A nanobody against ParE from Flavobacteriaceae

The target is the plasmid stabilization system protein ParE from Flavobacteriaceae. The site is a mostly helical surface bordered by a strand, where aromatic and aliphatic side chains lie among several glutamates.

Target sequence: MAGKQEKLVVEWTKTAEIQFFHILNYWTERNKSTRYAENLTELVWERTEFIAENPYASIEIVLQDVRKATLGHFSIFYRIGESKILIMAFWDNRQDPEKLYSILKNDNFR

Starting nanobody sequence: QVQLQESGGGLVQAGGSLRLSCAASGNTDSVNFMGWYRQAPGKEREFVAAINLDGESIYADSVKGRFTISRDNAKNTVYLQMNSLKPEDTAVYYCASPSGRYWGQGTQVTVSS

Modelled complex:
Amino acid sequence: MAGKQEKLVVEWTKTAEIQFFHILNYWTERNKSTRYAENLTELVWERTEFIAENPYASIEIVLQDVRKATLGHFSIFYRIGESKILIMAFWDNRQDPEKLYSILKNDNFR
Amino acid sequence: QVQLQESGGGLVQAGGSLRLSCAASGNTDSVNFMGWYRQAPGKEREFVAAINLDGESIYADSVKGRFTISRDNAKNTVYLQMNSLKPEDTAVYYCASPSGRYWGQGTQVTVSS
């Protein structure tokens, strides 16, 4: 499984994209500059490409076949599908972990 | 797969306006958050603006107040209204997802003084 050549397509749930956008917007407004958001977006792009190329490299957490990859103070939670990686959450590790568990337990997976 | 197609570029005098469009087609369920980037010859790609499905937007400081990003969710299309254009805005403009996963081919914007 690991090392198979064709990259999986990266897809984001609506929840995960909203989480990511809110983090970008929060820091852009606080800093009056998009520099942090631009840098973070590039890092996220690189990390999600790595995940697509190495989907089983990250540690599987207890919940529902969800895996966690870290990126600085953030965690990327994802599932592996037949032809895709589904990003379930983009999470600031300093936020309420109960809220994270609620998001990850939600069965509105599309 | 998602296809992104830009249109609306061209040549314009400084102080003028252009409106760029980006239509998304294919499996658009994976395209929620969209944005515009630009690249001038010999320079790195630069973020311009982004908008999510809820209509929240982010702008680079260099375009804030002059450019407006908007979207029509029924058409899966994002627009960039560019006013008060400057020669420094000359670049190829790309429509893209924030993750960089999907890119259009780009549309040239040239602002002459």

All structures and changes in binding described here come from computation, not experiment.

At the start, Phe33 in the binder's CDR1 lies against target Glu17, Phe20, Phe21 and Leu24, and its backbone hydrogen-bonds to Glu17. In CDR2, Ile58 covers target Phe21, Leu24, Asn25 and Thr28. In CDR3, Arg101 forms a salt bridge with target Glu49 and a hydrogen bond to the backbone of Leu8. Numbering is sequential along each chain, and mutations always refer to the binder.

Round 1 makes Phe33Leu/Arg101Tyr, and predicted affinity decreases sharply from the starting design. The variant has no reliable pose, so its contacts are unknown. Leucine offers less surface than phenylalanine to the target's aromatic patch, and tyrosine cannot form the salt bridge to target Glu49. Either could matter.

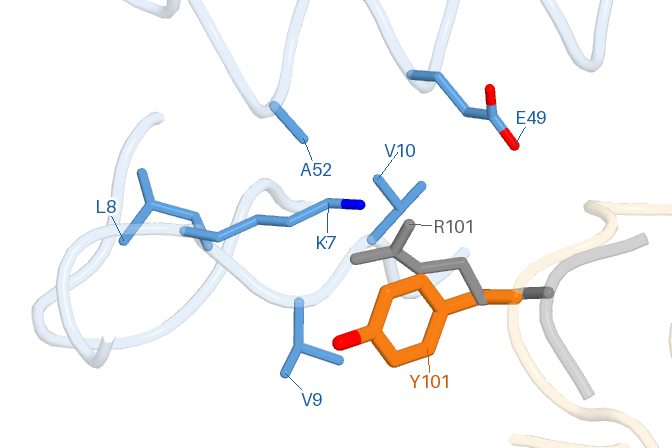
Arg101Tyr near target Leu8, Val10 and Glu49, with the old side chain in gray, the new one in orange and target residues in blue. Here and below, any dashes link polar atoms that lie close in one sampled model; the discussion ignores those that don't recur across predictions.

Round 2, Phe33Leu/Ile58Arg/Tyr59Phe, scores far below the start and cannot be placed with confidence. Binder Tyr59 only grazes target Thr34, so I suspect the other two mutations, which both disturb the packing around target Phe21 and Leu24, one of them by adding a charge.

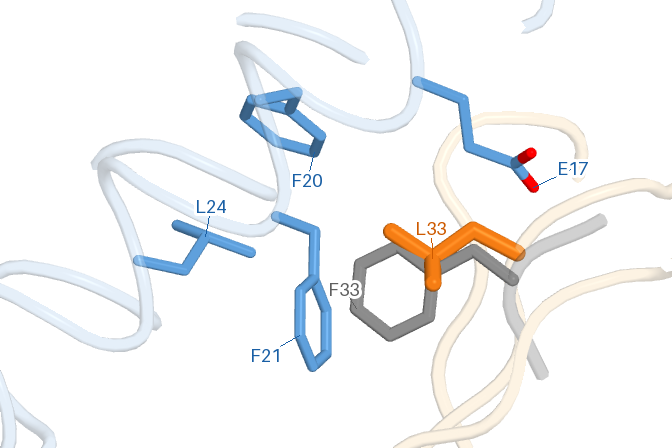
Phe33Leu beside target Glu17, Phe20, Phe21 and Leu24.

With Ile58Leu/Gly100Thr, round 3 ranks lower than the start, which remains the running best. Leucine keeps the hydrophobic character of binder position 58 but moves its branch point, while threonine adds bulk where glycine just reaches target Trp45. Without a dependable pose, the contacts cannot tell us which is responsible.

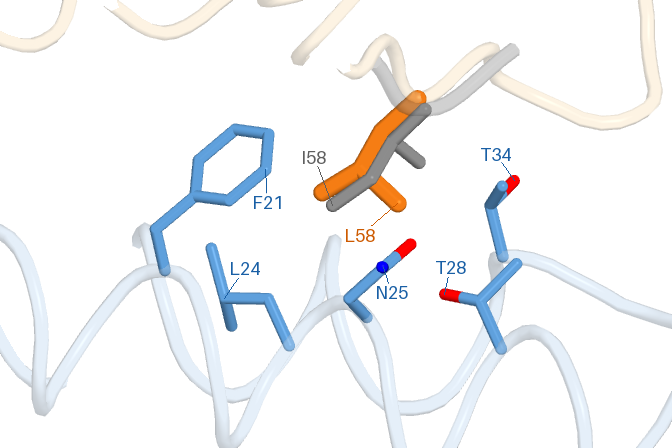
Ile58Leu with target Phe21, Leu24, Asn25 and Thr28.

Round 4 introduces Asp54Leu alone, and predicted affinity increases greatly. The CDR2 aspartate hardly meets target Ile18, whereas leucine packs against it. The likely reason is that a hydrophobic side chain can cover the isoleucine without the cost of stripping water from a carboxylate. This design becomes the running best.

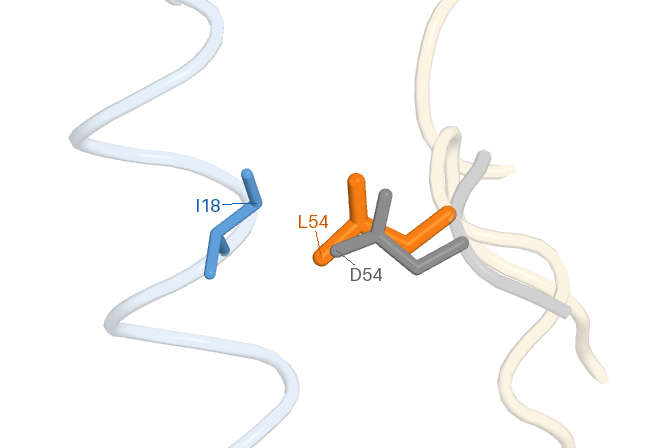
Asp54Leu next to target Ile18.

In round 5, Asn52Thr/Leu54Arg/Arg101Ser is far inferior by the score. In the running best, these positions rest on target Phe21, Ile18 and Trp45 respectively, so binder Arg101 has changed partners since the start. The variant yields no trustworthy pose. Putting a charge back beside target Ile18 is a plausible cost, but the other mutations may contribute.

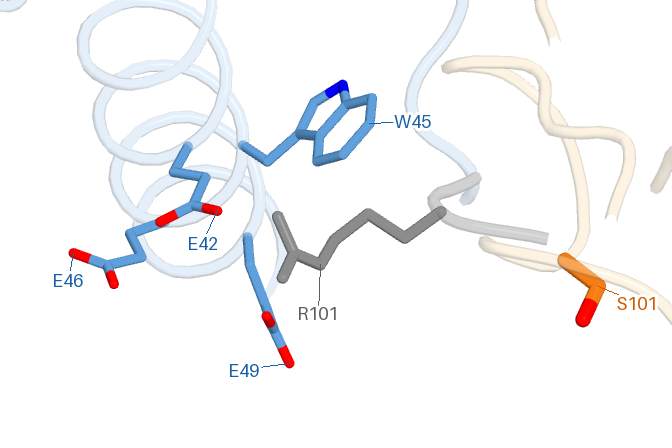
Arg101Ser, laid onto the earlier design's pose, near target Glu42, Trp45, Glu46 and Glu49.

Round 6 tries Ser30Gly/Ser57Asp/Arg101Lys and ranks much lower than the running best. Glycine removes a side chain that meets target Glu11, aspartate brings charge to the fringe of Phe21 and Asn25, and lysine lacks arginine's flat guanidinium group for lying against Trp45. No pose is convincing, but keeping a positive charge at binder position 101 is evidently not enough in this combination.

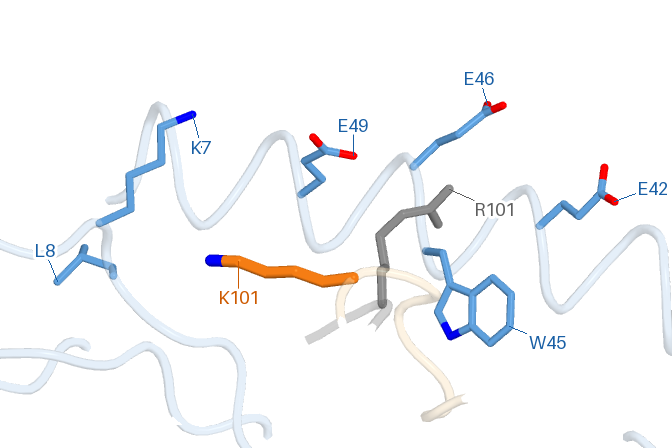
Arg101Lys, superposed on the earlier design's pose, with target Lys7, Glu42, Trp45 and Glu49.

Asn32Gly/Phe33Asn, in round 7, scores above the running best and is carried forward. Binder Asn33 gives up the ring's contacts with target Phe20 and Leu24, but keeps Phe21 and the backbone hydrogen bond to Glu17. It also adds hydrogen bonds to both the side chain and backbone of that glutamate, from which binder Gly32 largely withdraws. The amide's bonds, which leucine could not offer, may repay the lost packing, though glycine's flexibility could also help.

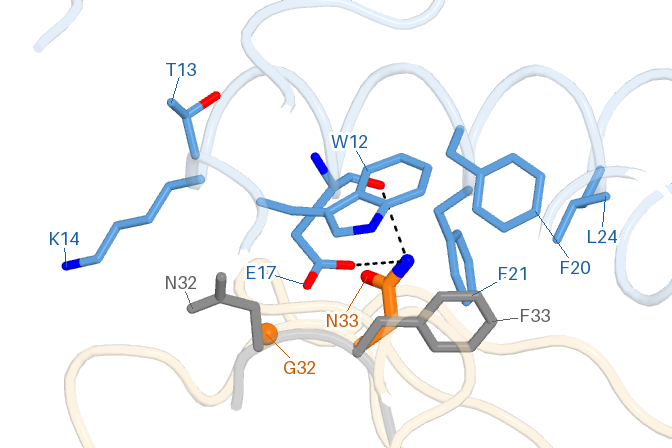
Phe33Asn and Asn32Gly with target Glu17, Phe20, Phe21 and Leu24.

Round 8 brings Ile58Thr/Arg101Trp, with a large decrease in predicted affinity. Binder Arg101 now sits near the like charge of target Lys7, so replacing it might have brought relief. However, tryptophan is bulky, and threonine offers less hydrophobic surface than isoleucine to target Phe21 and Leu24. The variant's placement is too uncertain to separate these effects.

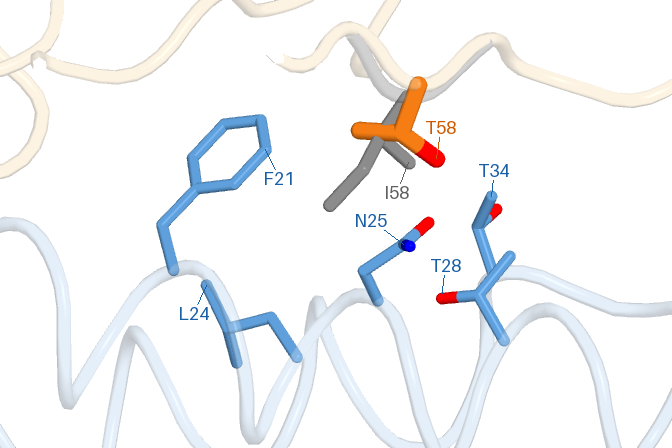
Ile58Thr, laid onto the earlier design's pose, beside target Phe21, Leu24 and Asn25.

In round 9, Asn52Ser/Gly100Thr is superior by the score and becomes the running best. Binder Thr100 packs against target Val10 and makes a backbone hydrogen bond to Trp45. The smaller Ser52 stays on target Phe21, while binder Ala50 and Leu53 gain contacts with Phe21 and Glu17 respectively, as though CDR2 settles closer. These gains apparently outweigh the lost hydrogen bonds from the binder's Asn33 backbone to target Glu17 and from its Glu56 to target His22. Gly100Thr was also in round 3, so its value may depend on its company.

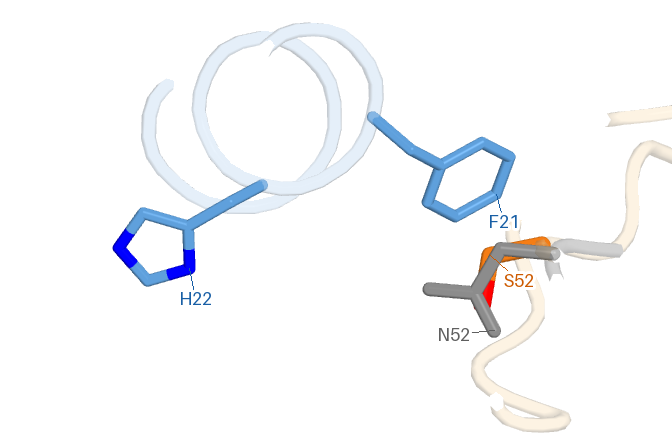
Asn52Ser beside target Phe21 and His22.

Round 10, Ile51Leu/Ser52Ala/Ser97Gly, scores far below the running best. The pose shifts, and the mutated positions, previously at or near target Phe21 and Trp45, make no lasting contact. The binder also loses its Asn33 hydrogen bond and Leu53 packing at target Glu17, and its Ser99 backbone bond to target Trp12. Even modest substitutions can together rearrange a modelled interface.

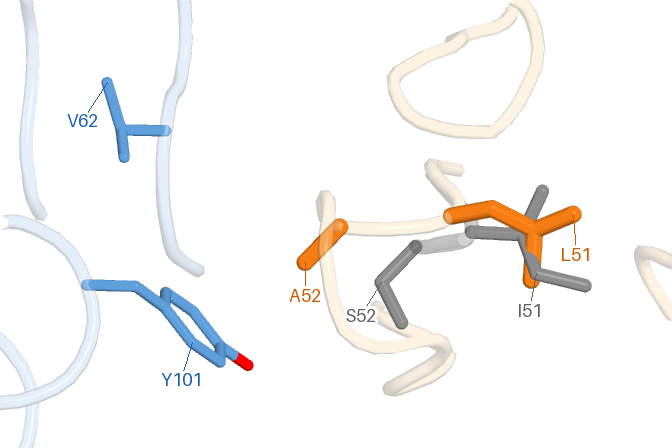
Ser52Ala and Ile51Leu, with the old binder laid onto the new pose and target Val62 and Tyr101 drawn.

For Leu54Gly/Ile58Arg/Ser99Thr in round 11, predicted affinity decreases steeply. Glycine leaves target Ile18 without its leucine partner. Arginine hydrogen-bonds to target Asn25 but no longer covers Phe21, and threonine gains packing on target Glu17 and Phe20 while losing the backbone bond to Trp12. Binder Leu53 and Thr100 also come away from target Glu17 and Val10. The new contacts seem a poor exchange for so much hydrophobic packing.

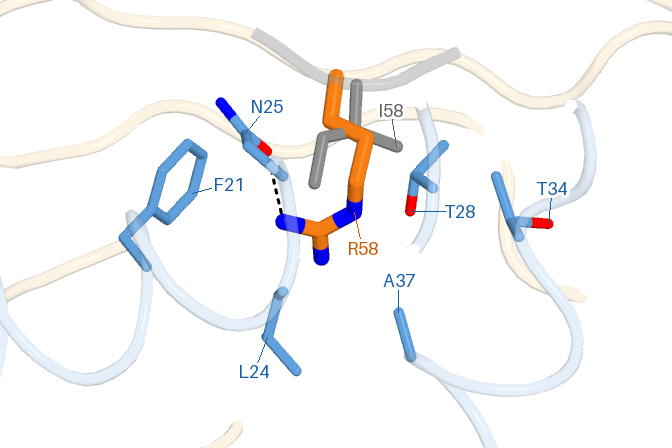
Ile58Arg among target Phe21, Leu24, Asn25 and Thr28.

Round 12 tests Pro98Thr alone, which ranks about level with the running best and is not kept. Either residue at this CDR3 position makes a backbone hydrogen bond to target Trp45, an interaction that apparently does not need the proline ring. Elsewhere, binder Ile58 loses touch with target Thr28.

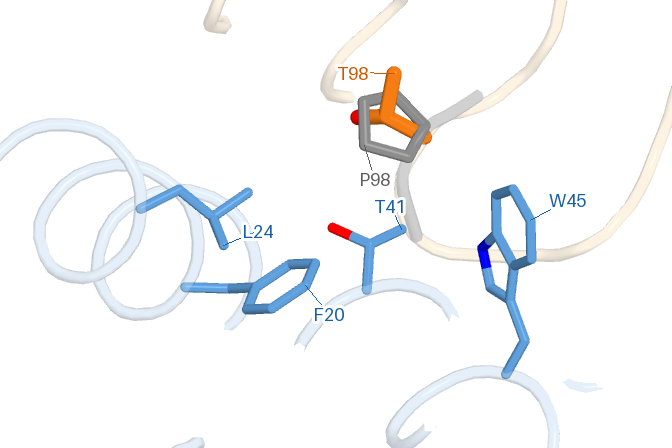
Pro98Thr near target Phe20, Leu24, Thr41 and Trp45.

Gly32Ala/Ser99Thr, in round 13, is inferior by the score. Alanine now rests against target Glu17, and threonine keeps serine's bonds to target Trp12 and Glu17 while adding packing on Glu17 and Phe20. Binder Glu56 even regains its bond to target His22. Binder Thr100 does lose target Val10, but otherwise the contacts do not explain the decline.

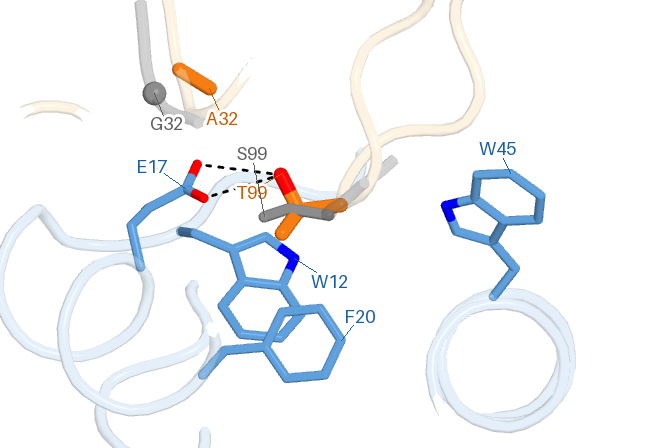
Ser99Thr and Gly32Ala with target Trp12, Glu17, Phe20 and Trp45.

Round 14 makes Ser57Thr, and predicted affinity is essentially unchanged, so the running best stands. Both side chains only skim target Phe21 and Asn25, which probably leaves the added methyl group little to do. Binder Ile58 again lets go of target Thr28 without evident cost.

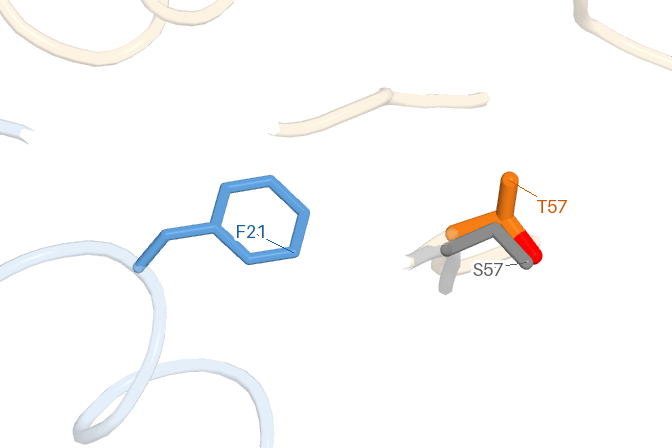
Ser57Thr near target Phe21.

In round 15, Met34Ile/Leu53Ile/Pro98Thr ranks higher and becomes the running best. This time binder Thr98 packs against target Trp12, Glu17 and Phe20 and hydrogen-bonds to Glu17, while keeping its backbone bond to Trp45. Binder Ser99 moves from target Trp12 to Val10, bonding to its backbone, and binder Ala96 reaches Trp45. The binder's Ile53 retains target Lys14 and Ile18 but releases Glu17, its Ile58 leaves Thr28, and its Ile34, like the methionine before it, has no persistent target contact. Since Pro98Thr alone was neutral, one or both isoleucines seem to matter, perhaps by changing how the loops sit.

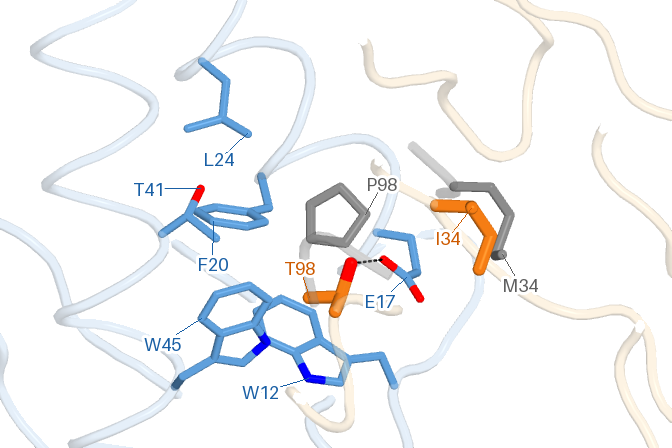
Pro98Thr and Met34Ile with target Trp12, Glu17, Phe20 and Trp45.

Round 16, Ser57Ala, scores about the same as the running best and is not adopted. Serine's faint contact with target Phe21 and Asn25 disappears. Taken with the threonine result, this suggests that the hydroxyl at binder position 57 contributes little.

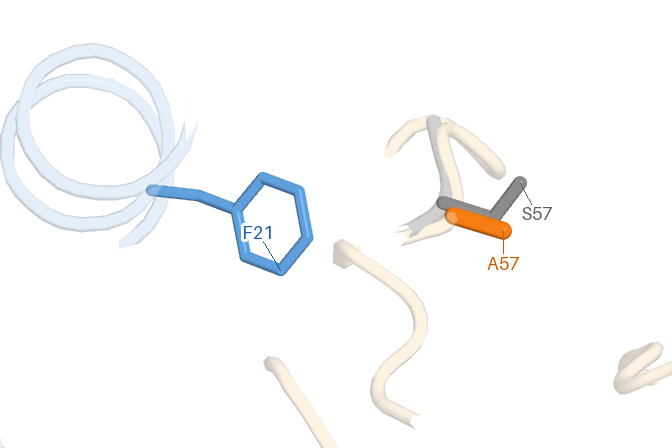
Ser57Ala with target Phe21.

With Ser99Thr/Thr100Gly in round 17, predicted affinity decreases. Binder position 99 trades its packing and hydrogen bond at target Val10 for contact with Trp12 and a backbone bond to Trp45. Position 100 only brushes Trp45 either way. Nearby, binder Ala96 and Ser97 lose their interactions with target Trp45, and binder Thr98 loses Trp12, so the cost may be spread along CDR3.

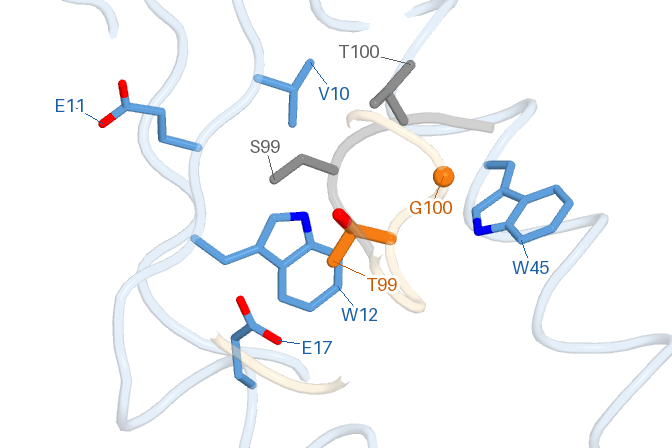
Ser99Thr and Thr100Gly near target Val10, Trp12, Glu17 and Trp45.

Round 18 introduces Leu54Met/Ser97Ile, which ranks lower than the running best. Methionine still covers target Ile18, but isoleucine loses serine's backbone bond to Trp45 and scarcely reaches Glu17. Binder Gln1, Ala96 and Thr98 lose target Val9, Trp45 and Trp12 respectively, although binder Ile53 and Ser99 gain contacts around Glu17 and Trp12. I suspect that the bulkier residue at 97 displaces CDR3, but methionine cannot be cleared.

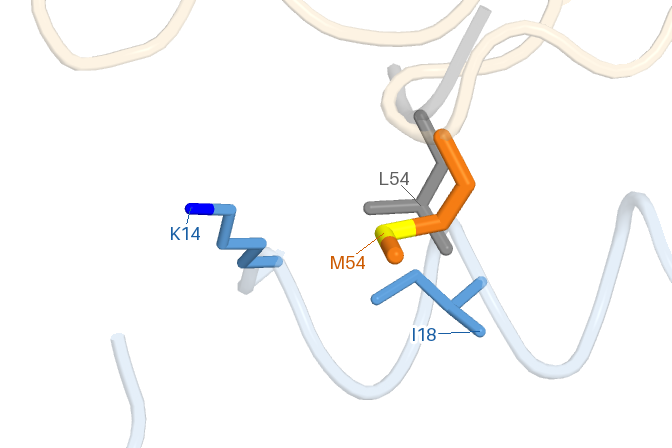
Leu54Met beside target Lys14 and Ile18.

The best design overall comes from round 15. It carries Asn32Gly/Phe33Asn/Met34Ile/Asn52Ser/Leu53Ile/Asp54Leu/Pro98Thr/Gly100Thr, ranks far higher than the start and has a confidently predicted interface.

Final nanobody sequence: QVQLQESGGGLVQAGGSLRLSCAASGNTDSVGNIGWYRQAPGKEREFVAAISILGESIYADSVKGRFTISRDNAKNTVYLQMNSLKPEDTAVYYCASTSTRYWGQGTQVTVSS

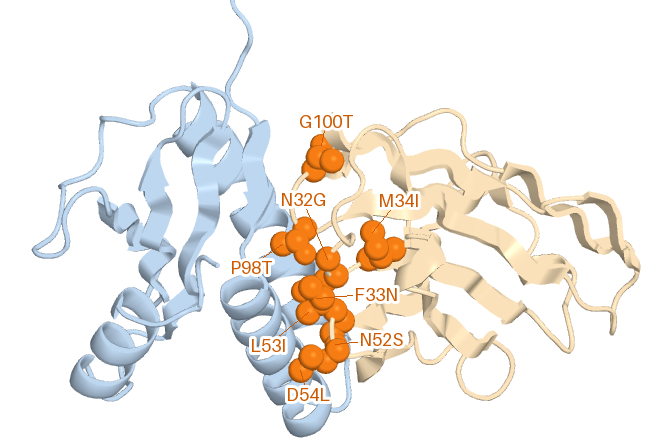
The whole final complex, with the target in pale blue, the binder in pale orange and side chains that differ from the start as orange spheres.

The predictions favor a binder whose CDR2 covers the hydrophobic helical face formed by target Ile18, Phe21 and Leu24. Leucine at binder position 54 has the clearest support, being the only gain traced to a single mutation. Beside it, the favored design has Ile53, a small Ser52, and Ile58. Target Glu17 appears best served by compact hydrogen-bonding side chains, namely binder Asn33 alongside Gly32, and Thr98 in the company of Ile34 and Ile53.

In CDR3, the predictions favor small residues, with binder Ala96, Ser97, Thr98, Ser99 and Thr100 running along target Trp45, Trp12 and Val10. Binder Arg101 ends up on target Trp45, paired with Glu42 and Glu49. From the binder's framework, Tyr37 and Trp103 also meet that tryptophan, and Phe47 rests on target Thr34 and Glu38. Binder position 57 tolerates serine, threonine or alanine.

Every variant that replaces binder Leu54, Ile58, Ser97, Ser99 or Arg101 ranks lower, although each carries other mutations too. With that caveat, the predictions argue against putting charge or glycine in place of the hydrophobic CDR2 residues, giving up the arginine, or enlarging the CDR3 serines, where a local gain in contact can come with losses for the neighbors.